Side-chain requirements of a nanobody directed at an AraC/XylS-type helix-turn-helix protein

The surface covered by the binder lay on an HTH AraC/XylS-type domain-containing protein and consisted of helical residues and nearby loops, with hydrophobic side chains set among charged ones. The binder was a 113-residue nanobody, numbered here sequentially along its chain rather than by an antibody scheme. All structures and effects on binding were computed, and none was measured.

The target sequence was: MTRDSEDVNRRLLRARDAMDRDYAAPLDVAALARVALMSSSHFSREFRRVFGETPYRYLQRRRVERAMFLLRTTRASVTDTCMAVGFTSLGTFSRTFTEVVGCSPSDYRTRTTGGPEPGPGTWPIRDPFGNHIRIGSLKG

The starting nanobody sequence was: EVQLVESGGGVVQPGGSLRLSCVASRITVSTFDTAWYRQTPGNQRDWLATILSSGFKLYADSVKGRFTVSRDNAKNTVYLQMNSLRPEDTALYYCRDSTRGYWGQGTLVTVSS

Predicted structure:
Amino acid sequence: MTRDSEDVNRRLLRARDAMDRDYAAPLDVAALARVALMSSSHFSREFRRVFGETPYRYLQRRRVERAMFLLRTTRASVTDTCMAVGFTSLGTFSRTFTEVVGCSPSDYRTRTTGGPEPGPGTWPIRDPFGNHIRIGSLKG
Amino acid sequence: EVQLVESGGGVVQPGGSLRLSCVASRITVSTFDTAWYRQTPGNQRDWLATILSSGFKLYADSVKGRFTVSRDNAKNTVYLQMNSLRPEDTALYYCRDSTRGYWGQGTLVTVSS
């Protein structure tokens, strides 16, 4: 890997980190391209080359991962969850969720709500970017 | 070590108001989701409200319209404003880092005539 290649990859990672941080915001390819010091078309091509998917698909997948967490840990409606994670159409949310998870948002909630409650340390907790966080030492 | 410290609990008459605070240390409240829960003796903790890192707010049906969650990034604090309090709101109230699962120690709210 050349020095120039490493610099390009680092700039793309900065743009991806911005997407992870602001996953609920509308996708703004021009702004992300500016973070990566690239034109919009160049950014989209390089993002796909390096990460294996378009910025749009990456963002939609992150939103679904966040929605899974909210469906498990709150009693917010499926509609409220859809909006909270940045989808503007319940239809698009449901289809994308099903593609990623293998079942509808409603079915996912039913399956995870009806089961035994996992104890501390048995359920991985993920940040909005999918990174594992220690389940934390719950005192008491 | 991340710490969440709740405060602002107390005794209030029905119809009254209280504002609870959740002060975070070693973690920035704007970077994670903060949730409020409450617990009565012998029962599991009930989810009440969540403020996402984005600022989006979610409420349980039982408190919608009466409770408001908010965040002050300068003070690294999340608030729960509780209005029109009822005796059934009597509980130990907790804030939680919903991303990492860390809990505070709780603050007691008593609503009684």

In the starting model, Asp33 in the binder's CDR1 formed a salt bridge with target Arg66, and framework Trp47 rested against the target's Thr74, Arg75 and Ala76 loop. From CDR2, Leu52, Phe56 and Leu58 covered a helical patch made up largely of target Leu70, Met83 and Ala84, while Ser98 in CDR3 lay against target Phe69. Each mutant was built from, and compared with, the best design so far, termed the parent.

The first mutant was p.Ser54Pro + p.Arg100Asn + p.Tyr102Arg. In CDR2, Ser54 had grazed target Ala24; in CDR3, Arg100 had grazed target Ile125 and Tyr102 had no stable partner. The changes yielded a binder predicted to grip the target far less firmly than the parent. It could not be placed reliably on the target. Proline may have strained the CDR2 turn, but its effect could not be separated from the others.

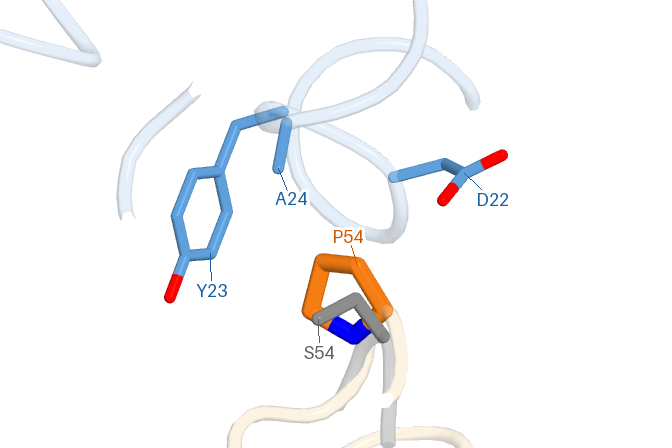
The p.Ser54Pro site beside target Asp22, Tyr23 and Ala24, with the old side chain in gray, the new one in orange and target residues in blue. Dashes in these pictures mark polar contacts in a single prediction; only those that persist from model to model count as bonds in the text.

Next came p.Ser54Asp + p.Phe56Trp + p.Gly101Ser. Besides Ser54, this altered Phe56, which lay on target Met83 and Ala84, and CDR3 Gly101, which made no lasting contact. Predicted target engagement was greatly reduced, and no dependable arrangement of the complex emerged. The larger indole or the added charge might have fitted poorly, although neither was examined alone.

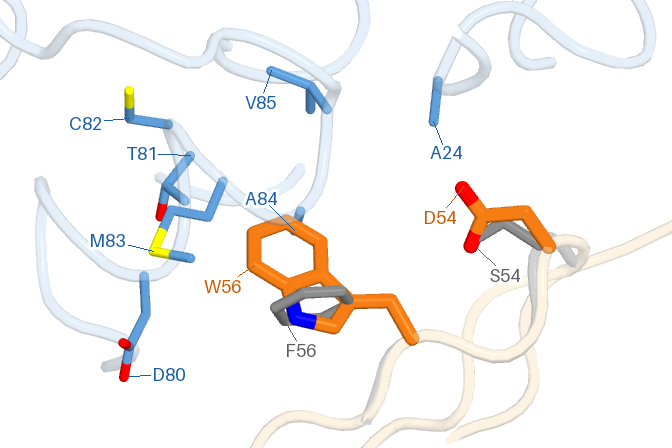
The p.Phe56Trp and p.Ser54Asp changes overlaid on the parent's pose, near target Ala24, Met83 and Ala84.

The single change p.Ser54Thr again replaced the serine at the edge of target Ala24. With this variant, binding was expected to increase. The nanobody shifted, and Thr54 settled against target Tyr23, while binder Leu52 lost contact with target Ala84. Threonine keeps the hydroxyl and adds a methyl group, which probably offered the aromatic ring a better packing surface. This mutant became the parent.

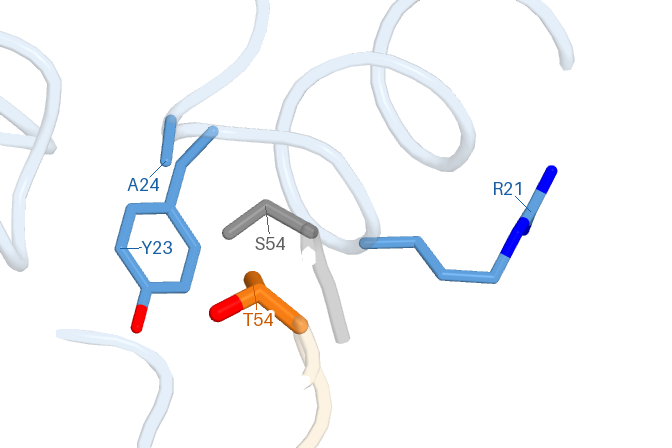
The p.Ser54Thr site with target Arg21, Tyr23 and Ala24.

In p.Thr28Pro + p.Lys57Pro + p.Thr99Phe, neither Thr28 in CDR1 nor Lys57 in CDR2 had held a steady contact, and Thr99 in CDR3 had only brushed target Trp123. With these changes, the binder was expected to bind more tightly. In the adjusted pose, Phe99 lay against target Phe69 and binder Leu52 regained target Ala84, while the prolines had no stable contact with the target. Aromatic packing, stiffer loops or both could have contributed. All three changes were carried forward in the new parent.

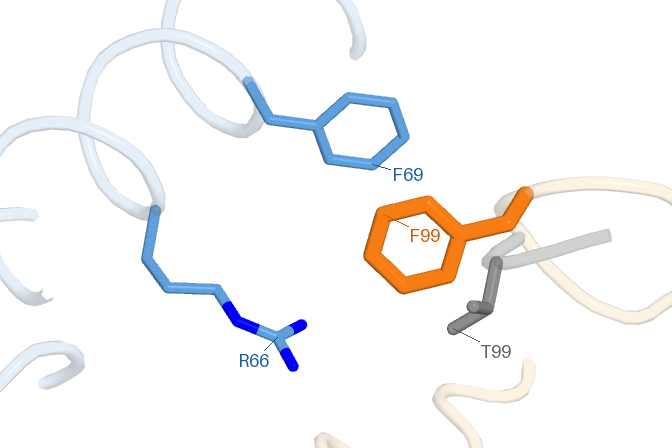
The p.Thr99Phe site with target Arg66 and Phe69, the earlier binder overlaid on the new pose.

The mutant p.Leu58Val + p.Arg96Phe + p.Phe99Val altered Leu58, which spanned target Leu70, Ala76, Asp80 and Ala84, along with CDR3 Arg96 and Phe99, which rested on target Trp123 and Phe69, respectively. It was predicted to hold the target much less firmly. The binder moved, and Val58 retained only Ala76. Phe96 still met Trp123, Val99 skimmed target Trp123 and Ile125, and binder Trp103 reached target Pro118. Valine's shorter reach at position 58 was a plausible cause, though it was not isolated.

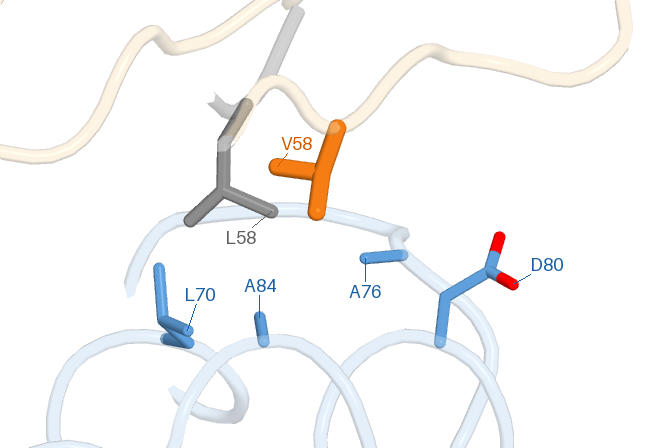
The p.Leu58Val site with target Leu70, Ala76, Asp80 and Ala84.

The combination p.Leu52Phe + p.Leu58Ile + p.Phe99Ile replaced both CDR2 leucines, which shared target Leu70 and Ala84, and the ring adjoining target Phe69. Modelled engagement fell far below that of the parent, and the binder's position became uncertain. As every replacement was hydrophobic, the result suggested that side-chain shape mattered as well as hydrophobicity.

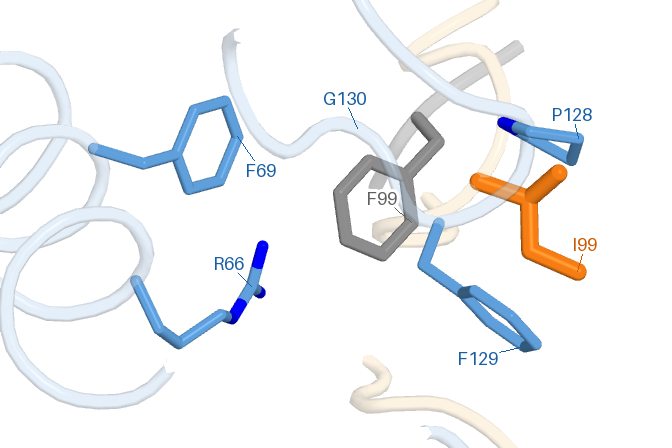
The p.Phe99Ile site with target Arg66, Phe69, Pro128, Phe129 and Gly130.

In p.Phe56Leu + p.Arg96Leu + p.Ser98Asp, the original residues had contacted target Met83 and Ala84 (Phe56), Trp123 (Arg96) and, lightly, Phe69 and Trp123 (Ser98). Binding was expected to decrease sharply, and no trustworthy complex was obtained. Loss of the flat ring at position 56, or a carboxylate placed beside aromatic residues, could have been responsible.

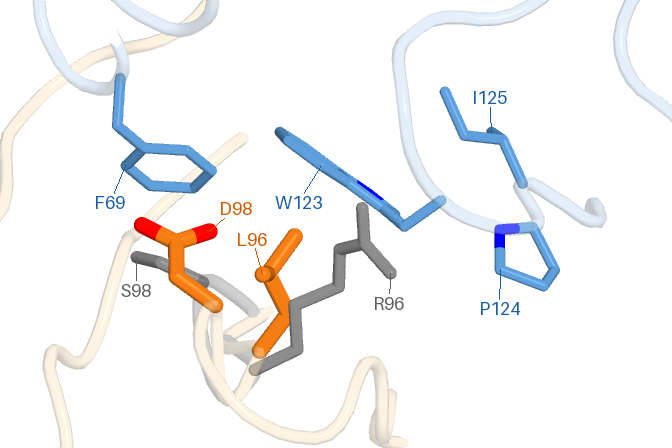
The p.Ser98Asp and p.Arg96Leu changes overlaid on the parent's pose, with target Phe69, Trp123, Pro124 and Ile125.

The next mutant, p.Thr50Ser + p.Leu58Lys + p.Phe99Thr, changed CDR2 Thr50, a marginal neighbour of target Thr74, together with Leu58 on the helical patch and Phe99 on target Phe69. It was expected to bind far less tightly and had no well-defined placement. Lysine could in principle have paired with target Asp80, but burying its charge near Leu70 and Ala84 may have cost more than that could return.

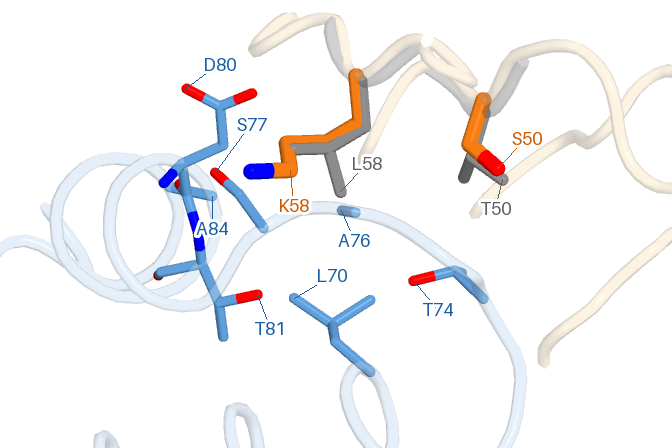
The p.Leu58Lys and p.Thr50Ser changes overlaid on the parent's pose, with target Leu70, Thr74, Ala76, Asp80 and Ala84.

Taken alone, p.Phe99Asn exchanged the ring lying against target Phe69 for a small amide. The resulting binder was predicted to grip about as firmly as the parent, which was retained. The pose shifted, leaving Asn99 in slight contact with target Arg66. The aromatic pairing therefore appeared dispensable, which cautioned against crediting the earlier gain to Phe99 alone.

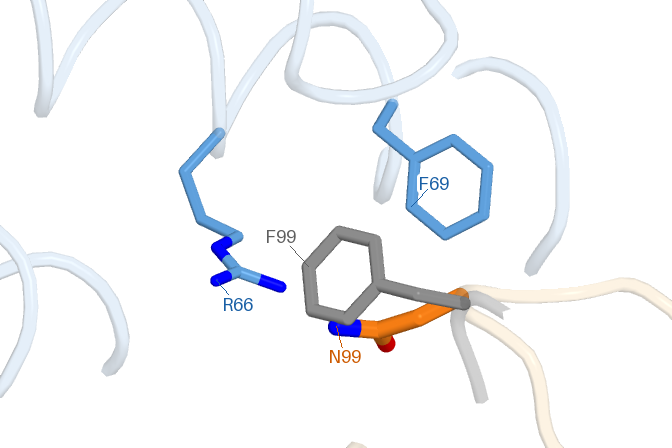
The p.Phe99Asn site with target Arg66 and Phe69.

The change p.Asp33Glu lengthened the acid paired with target Arg66 by one methylene. Its predicted effect was a large reduction in engagement. Glu33 kept the salt bridge, but the binder moved and its Phe99 left target Phe69. Since that contact had seemed dispensable, the likelier explanation was that the longer side chain held the whole binder in a poorer position.

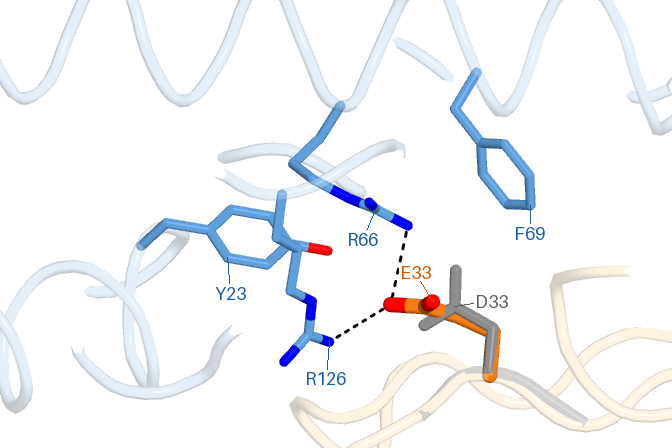
The p.Asp33Glu site with target Tyr23, Arg66, Phe69 and Arg126, the parent overlaid on the mutant's pose.

In p.Leu52Lys + p.Leu58Lys + p.Phe99Val, lysines replaced the leucines covering target Leu70 and Ala84, and valine replaced the partner of target Phe69. Binding was expected to drop steeply, and the model gave no credible docking. Positive charges on a largely nonpolar patch, close to target Arg66, were probably unfavorable.

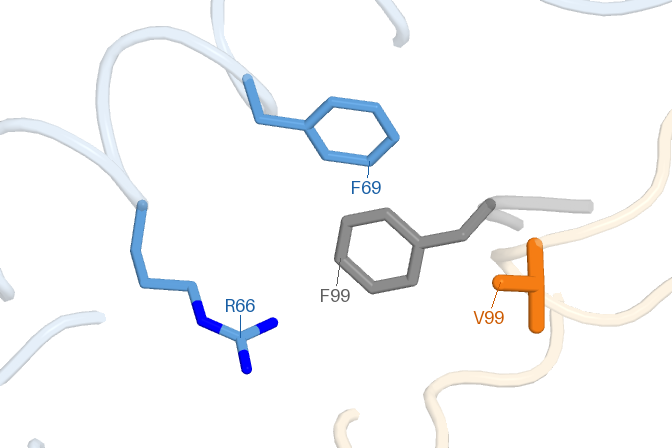
The p.Phe99Val change overlaid on the parent's pose, with target Arg66 and Phe69.

The mutant p.Leu52Ile + p.Phe56Met + p.Leu58Ile made conservative substitutions in the CDR2 residues covering target Leu70, Met83 and Ala84. It was expected to bind much less tightly, and its orientation could not be established. Isoleucine branches closer to the backbone than leucine, and methionine lacks a rigid ring, so the patch seemed to demand a close steric match.

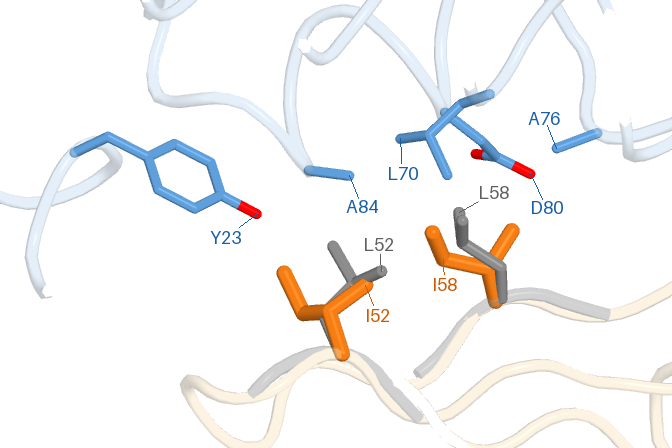
The p.Leu58Ile and p.Leu52Ile changes overlaid on the parent's pose, with target Tyr23, Leu70, Ala76, Asp80 and Ala84.

On its own, p.Phe99Ile substituted an aliphatic group for the ring beside target Phe69. This yielded a predicted grip comparable to the parent's, and the change was not kept. In a shifted pose, Ile99 brushed target Gly121, Thr122 and Trp123. Binder Arg96 gained a hydrogen bond to the backbone of target Pro118, and binder Arg100 formed a main-chain hydrogen bond with target Gly121. These bonds may have offset the lost packing. The result also implicated the leucine substitutions in the earlier mutant containing Ile99.

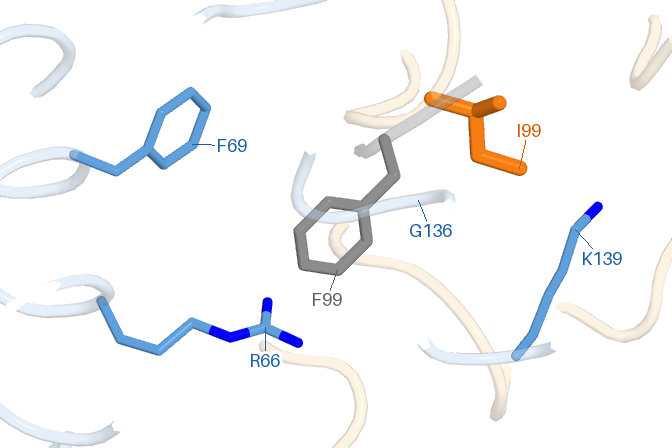
The p.Phe99Ile site with target Arg66, Phe69, Gly136 and Lys139.

The combination p.Phe56Ile + p.Leu58Arg + p.Ser98Phe altered the CDR2 residues sharing target Ala84 and the serine bordering target Phe69 and Trp123. Predicted engagement was far weaker, with no reliable binding geometry. Like lysine, arginine at position 58 may have suited the nonpolar patch poorly despite nearby target Asp80, although the other changes could equally have interfered.

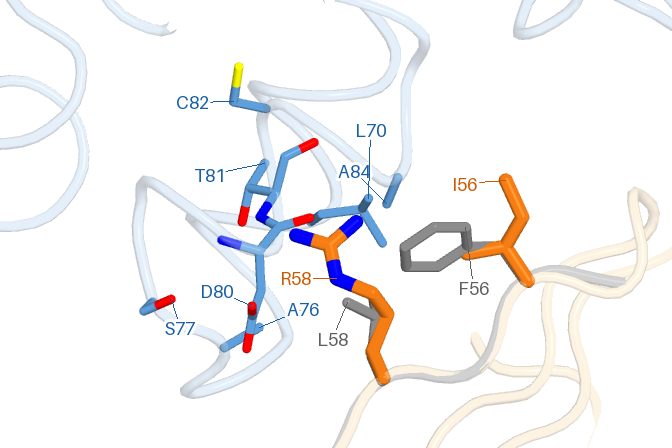
The p.Leu58Arg and p.Phe56Ile changes overlaid on the parent's pose, with target Leu70, Ala76, Asp80 and Ala84.

In p.Asp33Ala + p.Phe56Tyr + p.Phe99Ile, the replaced residues had engaged target Arg66, Met83 with Ala84, and Phe69, respectively. Binding was expected to decrease greatly, and the complex could not be modelled with confidence. Because Ile99 had been tolerated alone, the probable cause was removal of the salt bridge, the added hydroxyl at position 56, or both.

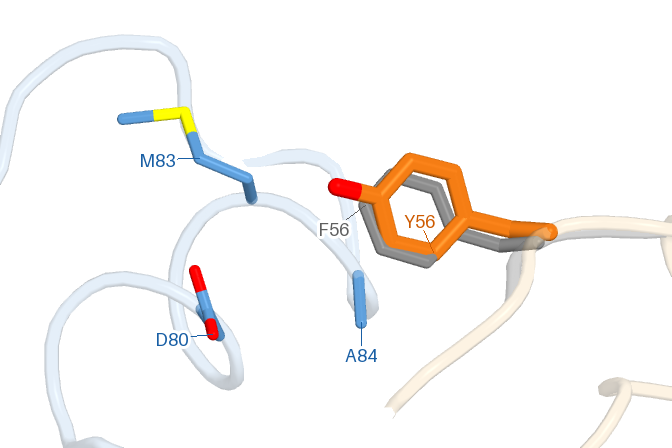
The p.Phe56Tyr change overlaid on the parent's pose, with target Asp80, Met83 and Ala84.

The single change p.Leu52Met put an unbranched side chain in place of the leucine bridging target Leu70 and Ala84. The binder was expected to bind far less tightly. Its pose shifted, and Met52 kept Leu70 but lost Ala84. The same contact had been lost with p.Ser54Thr despite an overall gain, so the contacts did not fully explain the result; leucine's particular shape may have seated the loop better.

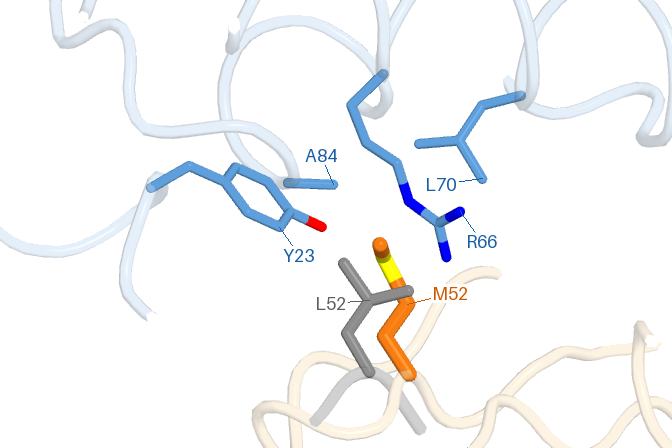
The p.Leu52Met site with target Tyr23, Arg66, Leu70 and Ala84.

The best design overall was thus p.Thr28Pro + p.Ser54Thr + p.Lys57Pro + p.Thr99Phe, predicted to bind far better than the starting nanobody. Its confidently modelled interface also included a salt bridge between framework Lys64 and target Asp80.

Its sequence was: EVQLVESGGGVVQPGGSLRLSCVASRIPVSTFDTAWYRQTPGNQRDWLATILSTGFPLYADSVKGRFTVSRDNAKNTVYLQMNSLRPEDTALYYCRDSFRGYWGQGTLVTVSS

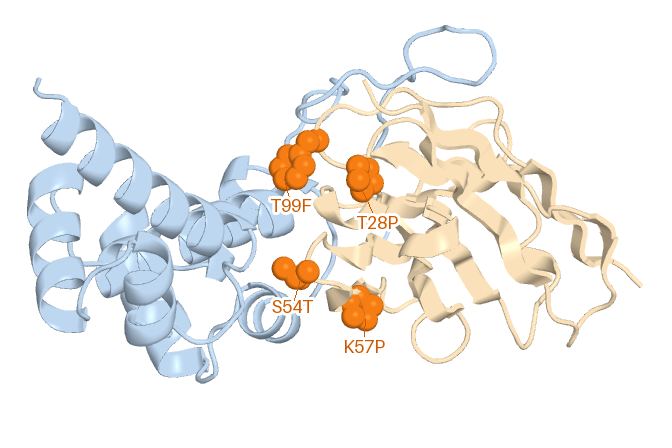
The final complex, with the target in pale blue, the binder in pale orange and side chains that differ from the start as orange spheres.

Taken together, the predictions favored a closely fitted hydrophobic CDR2, with Leu52, Phe56 and Leu58 covering target Leu70, Met83 and Ala84. Every mutant that altered these positions fared much worse, although only Leu52 was changed in isolation. Around this core, they favored the short acid Asp33 opposite target Arg66 and the small, methyl-bearing Thr54 against target Tyr23. Binder Trp47 on the target's Thr74 to Ala76 loop and Lys64 at Asp80 were never varied, while Arg96 on Trp123 and the prolines at 28 and 57 were never assessed separately. Position 99 was permissive, accepting phenylalanine, asparagine or isoleucine. The predictions argued against lengthening or removing the acid at position 33, and against introducing charge or even modest changes of shape into the hydrophobic core of the interface.